# Reviewing a helical minibinder for a bacterial DUF2267 protein

Target, a bacterial DUF2267 domain-containing protein: MRDELLEPVEATVSDNFKHRAMSHMERAFDDADDDGIPVDAVAHAALFAALTTLVECFGEESVARLVAELPEKISSGGYTLLRTLQ

Starting design, a 72-residue minibinder with two helices: SMSIEEKLEALAEELLTKLYIAWSILDEVKDDEEKYKEIQDIIDELEKEYWSVRRELRRVRKQNRRRQHQQQ

A model of the two together, with the target as the first chain:
């Protein structure tokens, strides 16, 4: 069976793709954790895959501008996860 | 009565639904720089909440597996 999940199908279904992409990424992290792979290794690989994919889609200049905003976002806690939501 | 796992699963699904709505709004306001940034800030916060819930869900699922196999 070939994997058809990477192909867009319909414009009316396209707003569902972000949900499905997030679910796939969550599963990948969970599977790696179950396999005993250190989470920082998984995160590094995911970052590299994301950057190469974004460069293919939008080009180096656009991606560089996007990335240039990340240092301040990181330093201000934009990627610091929240406490448990109990 | 829902288990903690079931509550976290429901919350994660709710946050994903809110993200869908926010992404749709972001596309509608892409020509309004001020509104675009406001919606992007909301999305950033929702994504942080979502991944925080996912992290907790992973911890709870591990604990539940350990309890069921706590014979060794």
């Amino acid at each position: 069976m070939r994997d058809e999940l990477l192909e867009p199908v319909e414009a009316t279904v396209s707003d569902n793709f972000k949900h499905r992409a997030m679910s796939h990424m969550e599963r990948a992290f969970d599977d790696a954790d179950d396999d005993g792979i250190p989470v920082d290794a998984v995160a590094h690989a995911a970052l590299f895959a994301a950057l190469t994919t974004l460069v293919e889609c939008f080009g180096e200049e656009s991606v560089a501008r996007l990335v240039a905003e990340l240092p301040e976002k990181i330093s201000s806690g934009g990627y610091t996860l929240l406490r448990t939501l109990q | 009565s829902m288990s903690i796992e079931e509550k976290l699963e429901a919350l994660a699904e709710e946050l994903l639904t809110k993200l869908y709505i926010a992404w749709s709004i972001l596309d509608e306001v892409k020509d309004d720089e001020e509104k675009y940034k406001e919606i992007q800030d909301i999305i950033d916060e929702l994504e942080k909440e979502y991944w925080s819930v996912r992290r907790e869900l992973r911890r709870v699922r591990k604990q539940n597996r350990r309890r069921q196999h706590q014979q060794q």

The site combines a helical stretch of the target with nearby loops. Its polar end holds N16, K18 and H19, followed by hydrophobic M22, M25 and F29 and the acidic E26, D30, D33 and D34. A loop from G77 to L85 offers both leucine side chains and backbone hydrogen-bonding groups.

All structures and outcomes here were computed rather than measured, with effects on binding judged from predicted complexes. Each trial was built on and compared with the working design, the best one so far. Initially that was the starting design, which could not be placed on the target with confidence. Changes always refer to binder residues.

## Trial 1: E49->Q + E56->Y

This pair scored about level with the starting design and was not kept. Removing two negative charges from helix 2 and adding an aromatic ring still left the binder without a reliable placement.

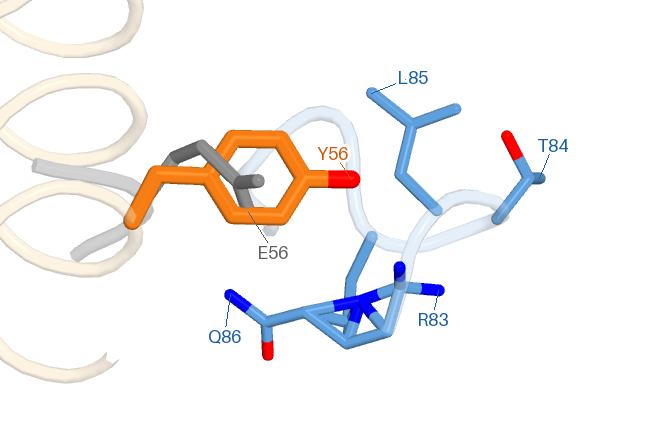
E56->Y near target R83, T84, L85 and Q86, with the old side chain gray, the new one orange and target residues blue. Here and below, any dashes link polar atoms that lie close in one sampled model; some don't hold up in repeat predictions, and the text doesn't count them.

## Trial 2: V53->P + R54->I

The variant underperformed the starting design in silico and was dropped. Neither had a dependable pose, so contacts offer no explanation. Proline lacks a backbone NH and may have disrupted helix 2.

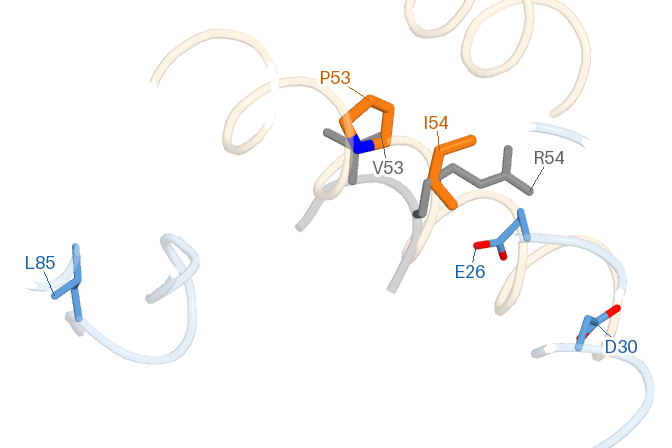
R54->I and V53->P with target E26, D30 and L85.

## Trial 3: R54->N + E56->Y + K62->R

The combination scored far above the starting design and became the working design. A defined complex emerged, with helix 2 spanning two parts of the site: N54 rested against target E26, Y56 lay on target L85, and R62 formed a salt bridge with target D33. A ring suits a leucine surface, and arginine suits a carboxylate. Y56 had not sufficed alongside Q49 in trial 1, however, and no single change here can be credited.

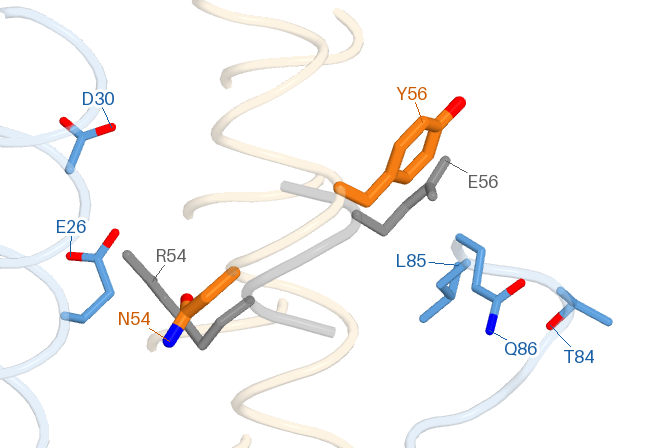
R54->N and E56->Y with target E26, D30, T84, L85 and Q86.

## Trial 4: Y20->S + W23->N + K48->L

These changes were computed to be strongly unfavorable and were discarded. On helix 1, Y20 had covered target N16 and H19, while W23 had covered K18, H19 and M22. On helix 2, K48 had hydrogen-bonded to the backbone of target G77 and T80. Losing two large rings and a hydrogen-bond donor together plausibly explains why the pose became uncertain.

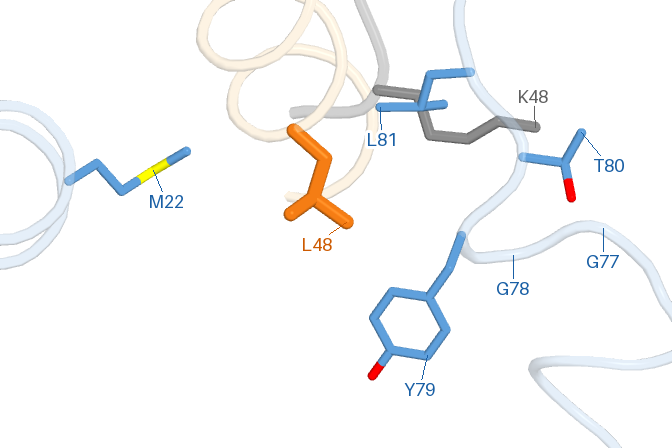
K48->L with target M22 and G77 through L81.

## Trial 5: Y20->F + N54->D + R55->D

The variant scored far below the working design, lost its defined pose and was rejected. F20 kept the ring that had met target N16 and H19, but D54 put a negative charge at a position facing target E26, which probably caused repulsion. D55 also replaced a long side chain that had contacted target L81 and Q86 and hydrogen-bonded to the L82 backbone.

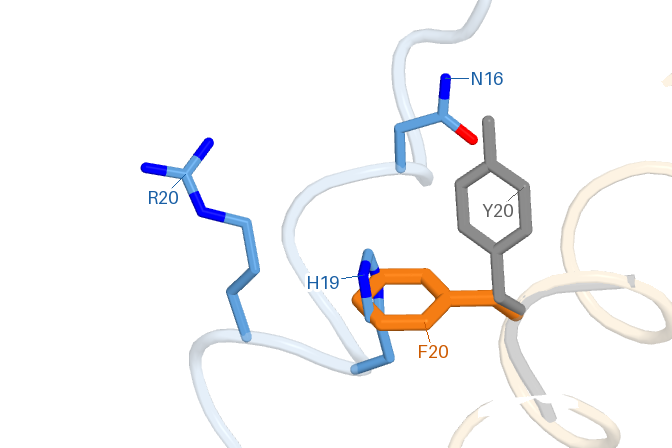
Y20->F with target N16, H19 and R20, the variant overlaid on the earlier design's pose.

## Trial 6: L19->I + Y20->D + S52->E + R62->I

This set badly underperformed in silico and was not retained. All four original residues had touched the target: L19 at M22, Y20 at N16 and H19, S52 at the L82 backbone, and R62 at D33. Isoleucine cannot form a salt bridge, and glutamate may be too large for serine's place against the loop. No reliable pose remained to separate these effects.

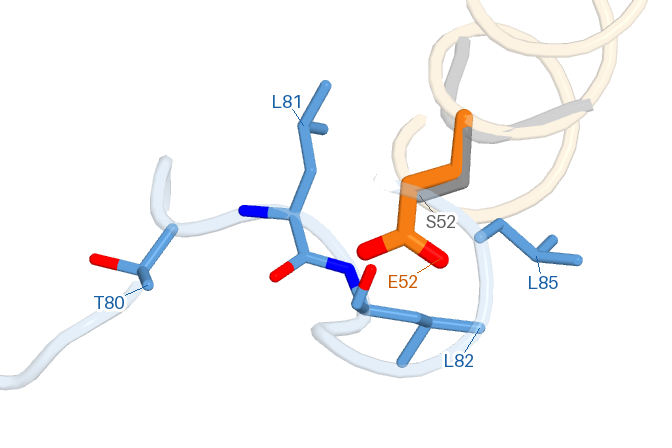
S52->E with target T80, L81, L82 and L85, the variant superposed on the earlier design's pose.

## Trial 7: D27->V + R62->E

The pair was computed to be highly unfavorable and was set aside. D27 had only grazed target S14, whereas R62 had been paired with target D33. Reversing that charge beside an acidic patch is the likelier reason the binder could no longer be placed confidently.

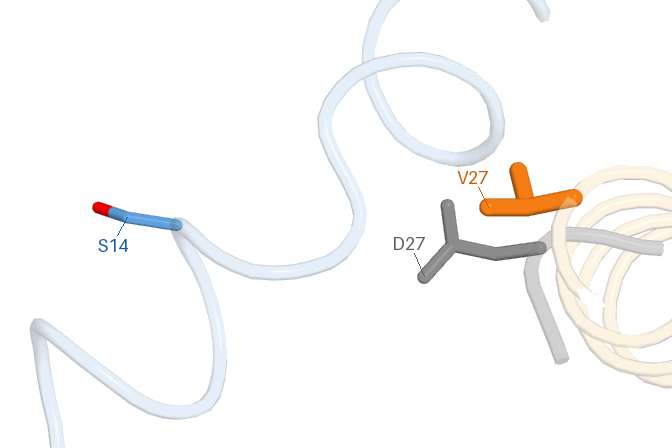
D27->V with target S14.

## Trial 8: S24->N + E47->Q

This variant outperformed the working design in silico and replaced it. S24 had made no consistent contact, while the longer N24 just reached target N16. Q47 kept the glutamate's contact with target M22, and a neutral amide may sit more comfortably against methionine. The gain came despite the loss of a salt bridge between binder D44 and target K73, and these modest contacts only partly explain it.

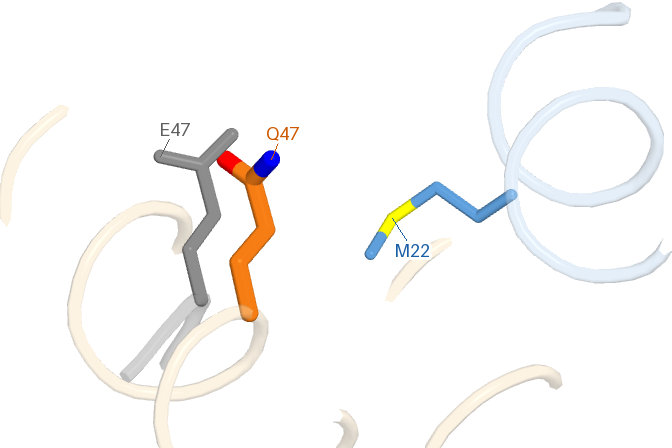
E47->Q with target M22.

## Trial 9: L16->D + Y50->F

The two changes were computed to be favorable and were carried forward. L16 had simply leaned on target H19, whereas D16 added hydrogen bonds to it, a natural role for a carboxylate beside histidine. F50 covered target M22 and E26 as tyrosine had, so the hydroxyl appeared dispensable.

Elsewhere, binder R58 gained a salt bridge with target E26, while the binder's Q47, R61 and R65 lost contacts with M22, D30 and D33, respectively. The benefit may reflect this wider adjustment as well as the new hydrogen bonds.

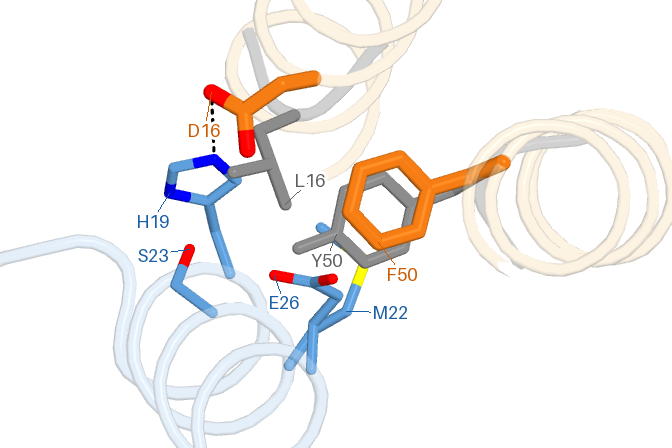
L16->D and Y50->F with target H19, M22, S23 and E26.

## Trial 10: W23->L + Y56->I + R58->N

The variant scored far below the working design and was dropped. Leucine offered less surface than the W23 ring that had spanned target K18, H19 and M22. Asparagine could not reproduce the R58 salt bridge to target E26 and had less reach toward D30 and D33. Y56 had only brushed target L85 and Q86, so the other two changes more probably account for the loss of a dependable pose.

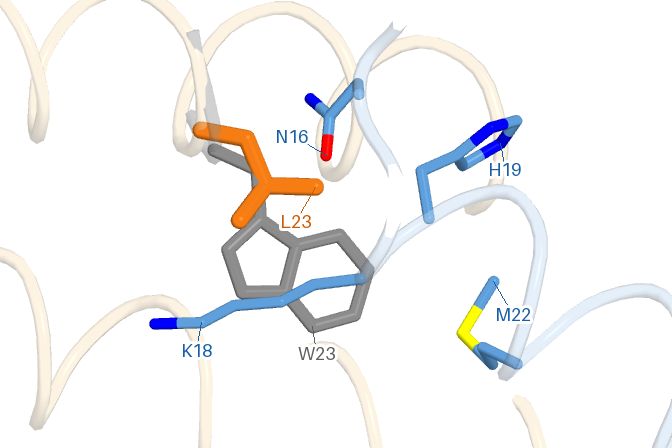
W23->L with target N16, K18, H19 and M22, the variant overlaid on the earlier design's pose.

## Trial 11: W23->Y + N54->R

This pair underperformed in silico and was not kept. Y23 still met target K18 and H19 but no longer reached M22. R54 added salt bridges to target E26 and D30, yet binder D16 lost its packing against H19 and binder W51 came away from M25. The extra charge pairs apparently did not compensate for the poorer fit.

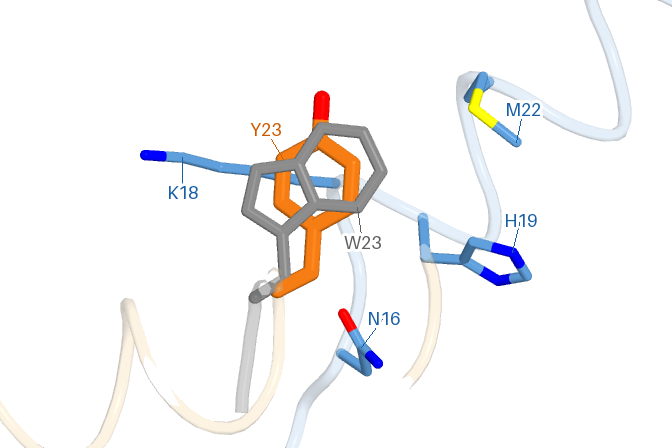
W23->Y with target N16, K18, H19 and M22.

## Trial 12: D16->E + Y36->K + F50->L

These changes were computed to be strongly unfavorable and were rejected, leaving no trustworthy pose. Glutamate lengthened the side chain that had bonded to target H19. K36 put a positive charge where tyrosine had hydrogen-bonded to target K18, and L50 removed the ring over target M22 and E26. Any of the three could have contributed.

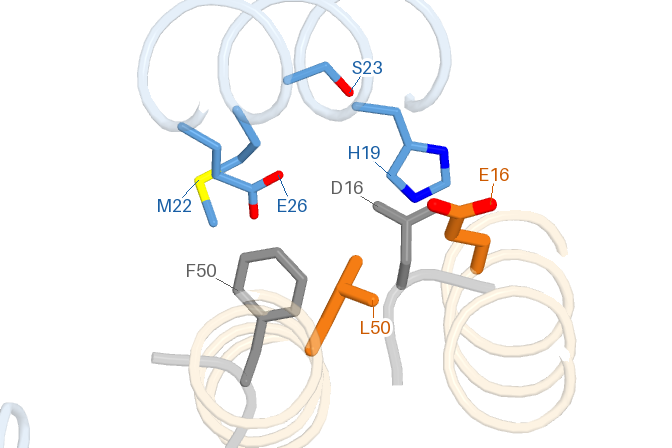
D16->E and F50->L with target H19, M22, S23 and E26.

## Trial 13: D16->P + V53->M + R58->K

The set scored far below the working design and was discarded. Proline removed the carboxylate facing target H19 and may have distorted helix 1. Methionine added bulk where V53 had lightly touched target L85, and lysine kept the charge but not the shape of the arginine bridging to target E26. The pose became too uncertain to assign a cause.

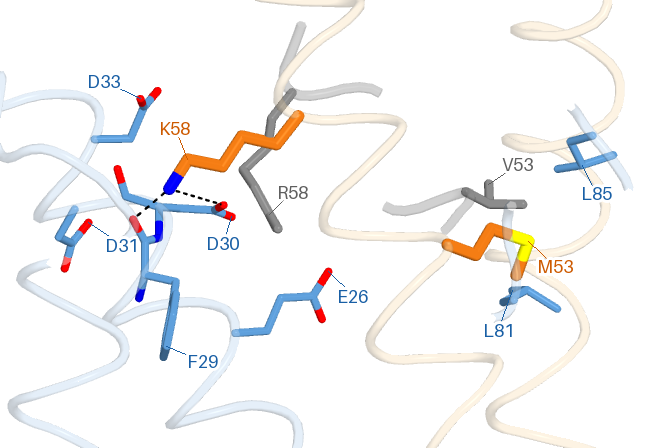
R58->K and V53->M with target E26, F29, D30, D31, D33, L81 and L85.

## Trial 14: N24->H + R59->E

The variant scored about the same as the working design, which stayed in place. N24 by now hydrogen-bonded to target N16, and H24 gave that up with little apparent cost. Position 59 made no lasting target contact with either charge, which may explain why reversal was tolerated here, unlike at position 62.

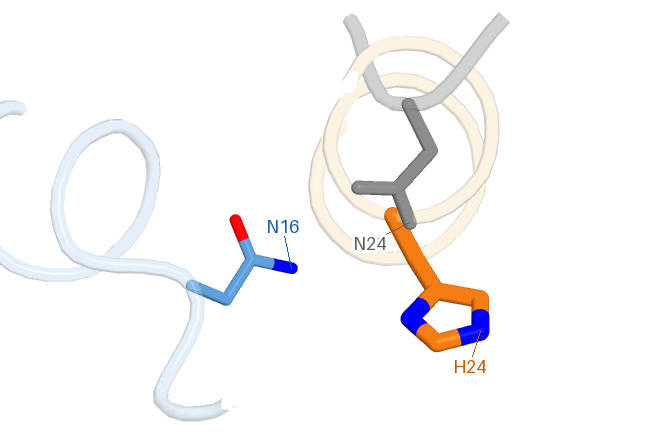
N24->H with target N16.

## Trial 15: N24->F + L26->N

This pair heavily underperformed in silico and was dropped. F24 traded the hydrogen bond to target N16 for a glancing contact, while N26 skimmed target K18 just as leucine had. Since trial 14 tolerated losing that bond, the contacts do not explain so large a fall. Replacing leucine with asparagine, a poor helix former, may have destabilized the binder itself.

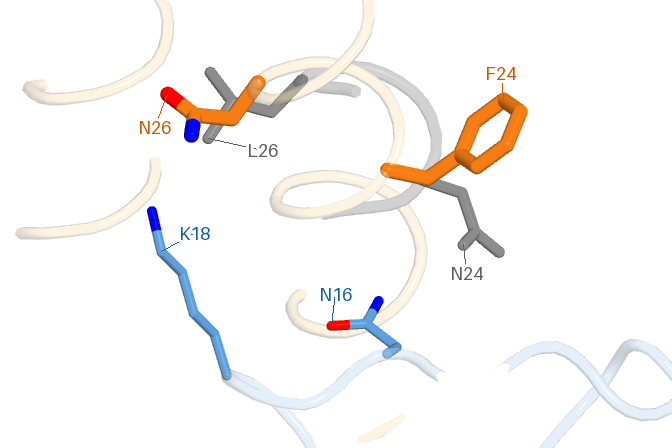
N24->F and L26->N with target N16 and K18.

## Trial 16: Y56->Q + R58->K

The changes were computed to be unfavorable and were not adopted. Q56 made only faint contacts along target L82 to L85. K58 formed salt bridges with target D30 and D33 but lost the one to E26, suggesting that arginine's broader charged group serves this patch better. Binder D16 and W51 also lost packing against target H19 and L81, respectively, which new contacts elsewhere evidently did not offset.

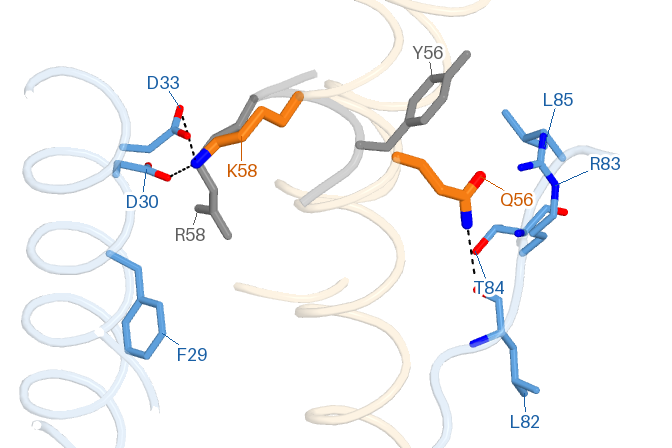
R58->K and Y56->Q with target F29, D30, D33 and L82 through L85.

## Trial 17: M2->L + K7->R + R55->Y + Q70->A

This combination scored above the working design and took its place. Positions 2, 7 and 70 had no persistent target contacts before or after. Y55 lay against target L81 as arginine had, but with a ring well suited to leucine.

Around it, binder K48 gained contact with target L82, S52 with L81, and Y56 hydrogen-bonded to the L82 backbone, although W51 left L81. A closer fit to the loop is a plausible explanation, but Y55 was never tested alone.

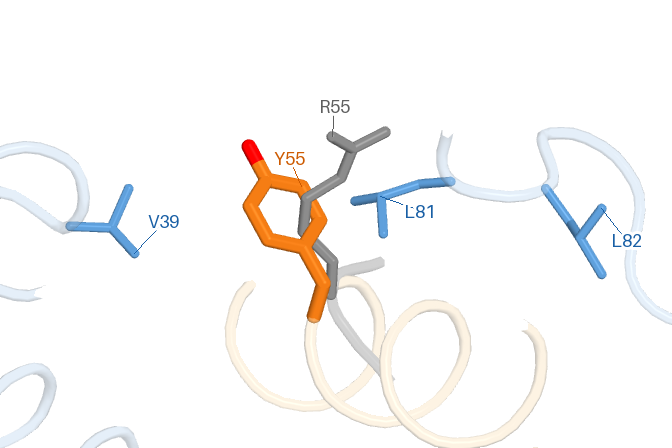
R55->Y with target V39, L81 and L82.

## Trial 18: E45->M + F50->I

The pair was computed to be highly unfavorable and was rejected. M45 lost the glutamate's marginal contact with target L82. I50 still touched target M22 but no longer E26. Binder N54 and R58 also lost their hold on E26, and binder D16 now lay close to that like charge. This suggests that the F50 ring helped position both helices around E26.

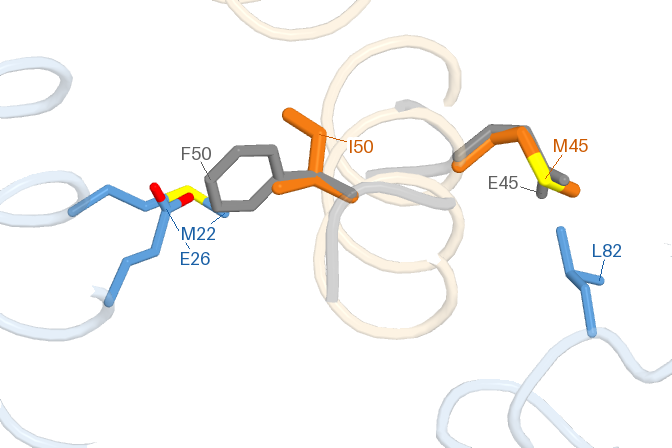
F50->I and E45->M with target M22, E26 and L82.

## Trial 19: L11->T + D16->N + I25->L + K48->N

The variant scored far below the working design and was not kept. N16 in the binder retained a hydrogen bond to target H19 but lost the packing against it. The shorter N48 still touched target L82 but no longer bonded to the G77 backbone. T11 lost a slight contact with target L85, and position 25 remained away from the target. Weakening the H19 and loop contacts together may explain the decline.

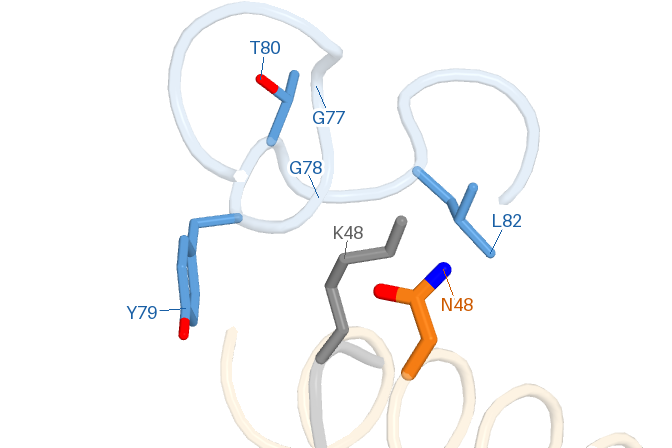
K48->N with target G77, G78, Y79, T80 and L82.

## The final design and what the target favors

The best design came from trial 17 and combined the changes from trials 3, 8, 9 and 17. It scored far above the start, with a confidently predicted interface.

Final design: SLSIEERLEALAEELDTKLYIAWNILDEVKDDEEKYKEIQDIIDELQKEFWSVNYYLRRVRRQNRRRQHAQQ

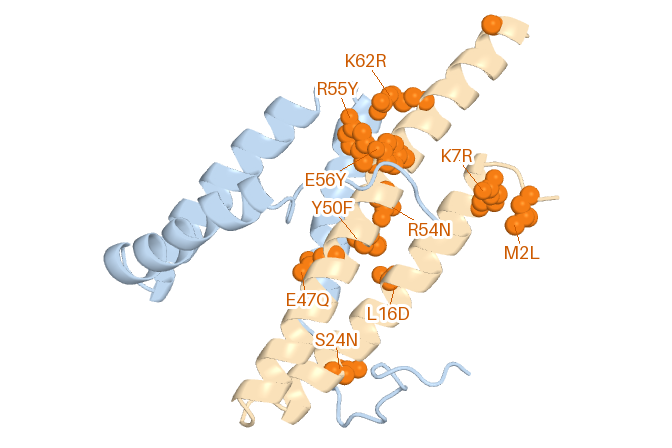
The whole final complex, with the target pale blue, the binder pale orange and side chains that differ from the start as orange spheres.

The predictions favor broad rings along the target helix. Binder Y20 covered target N16 and H19, W23 spanned K18, H19 and M22, F50 lay over M22 and E26, and W51 met M25, E26 and F29. Binder L19 added packing on M22, and aspartate at position 16 hydrogen-bonded to H19. The amide at position 24 appeared less essential.

At the acidic patch, the predictions favor arginines: binder R58 paired with target E26 and D30, R62 with D33, and R65 with D34. Neutral N54 sat beside E26, and the variant with arginine there scored lower despite its added salt bridges.

The target loop appears to want backbone hydrogen bonds combined with nonpolar cover. Binder K48 reached the G77 backbone, while small S52 and Y56 bonded to that of L82. Y55 covered target L81, and V53 and Y56 covered L85.

The predictions argue against smaller side chains at binder positions 20, 23, 48 and 50, acids at 54 or 62, replacing R58, and proline within the helices. Because every trial combined changes, these preferences remain inferences about computed binding.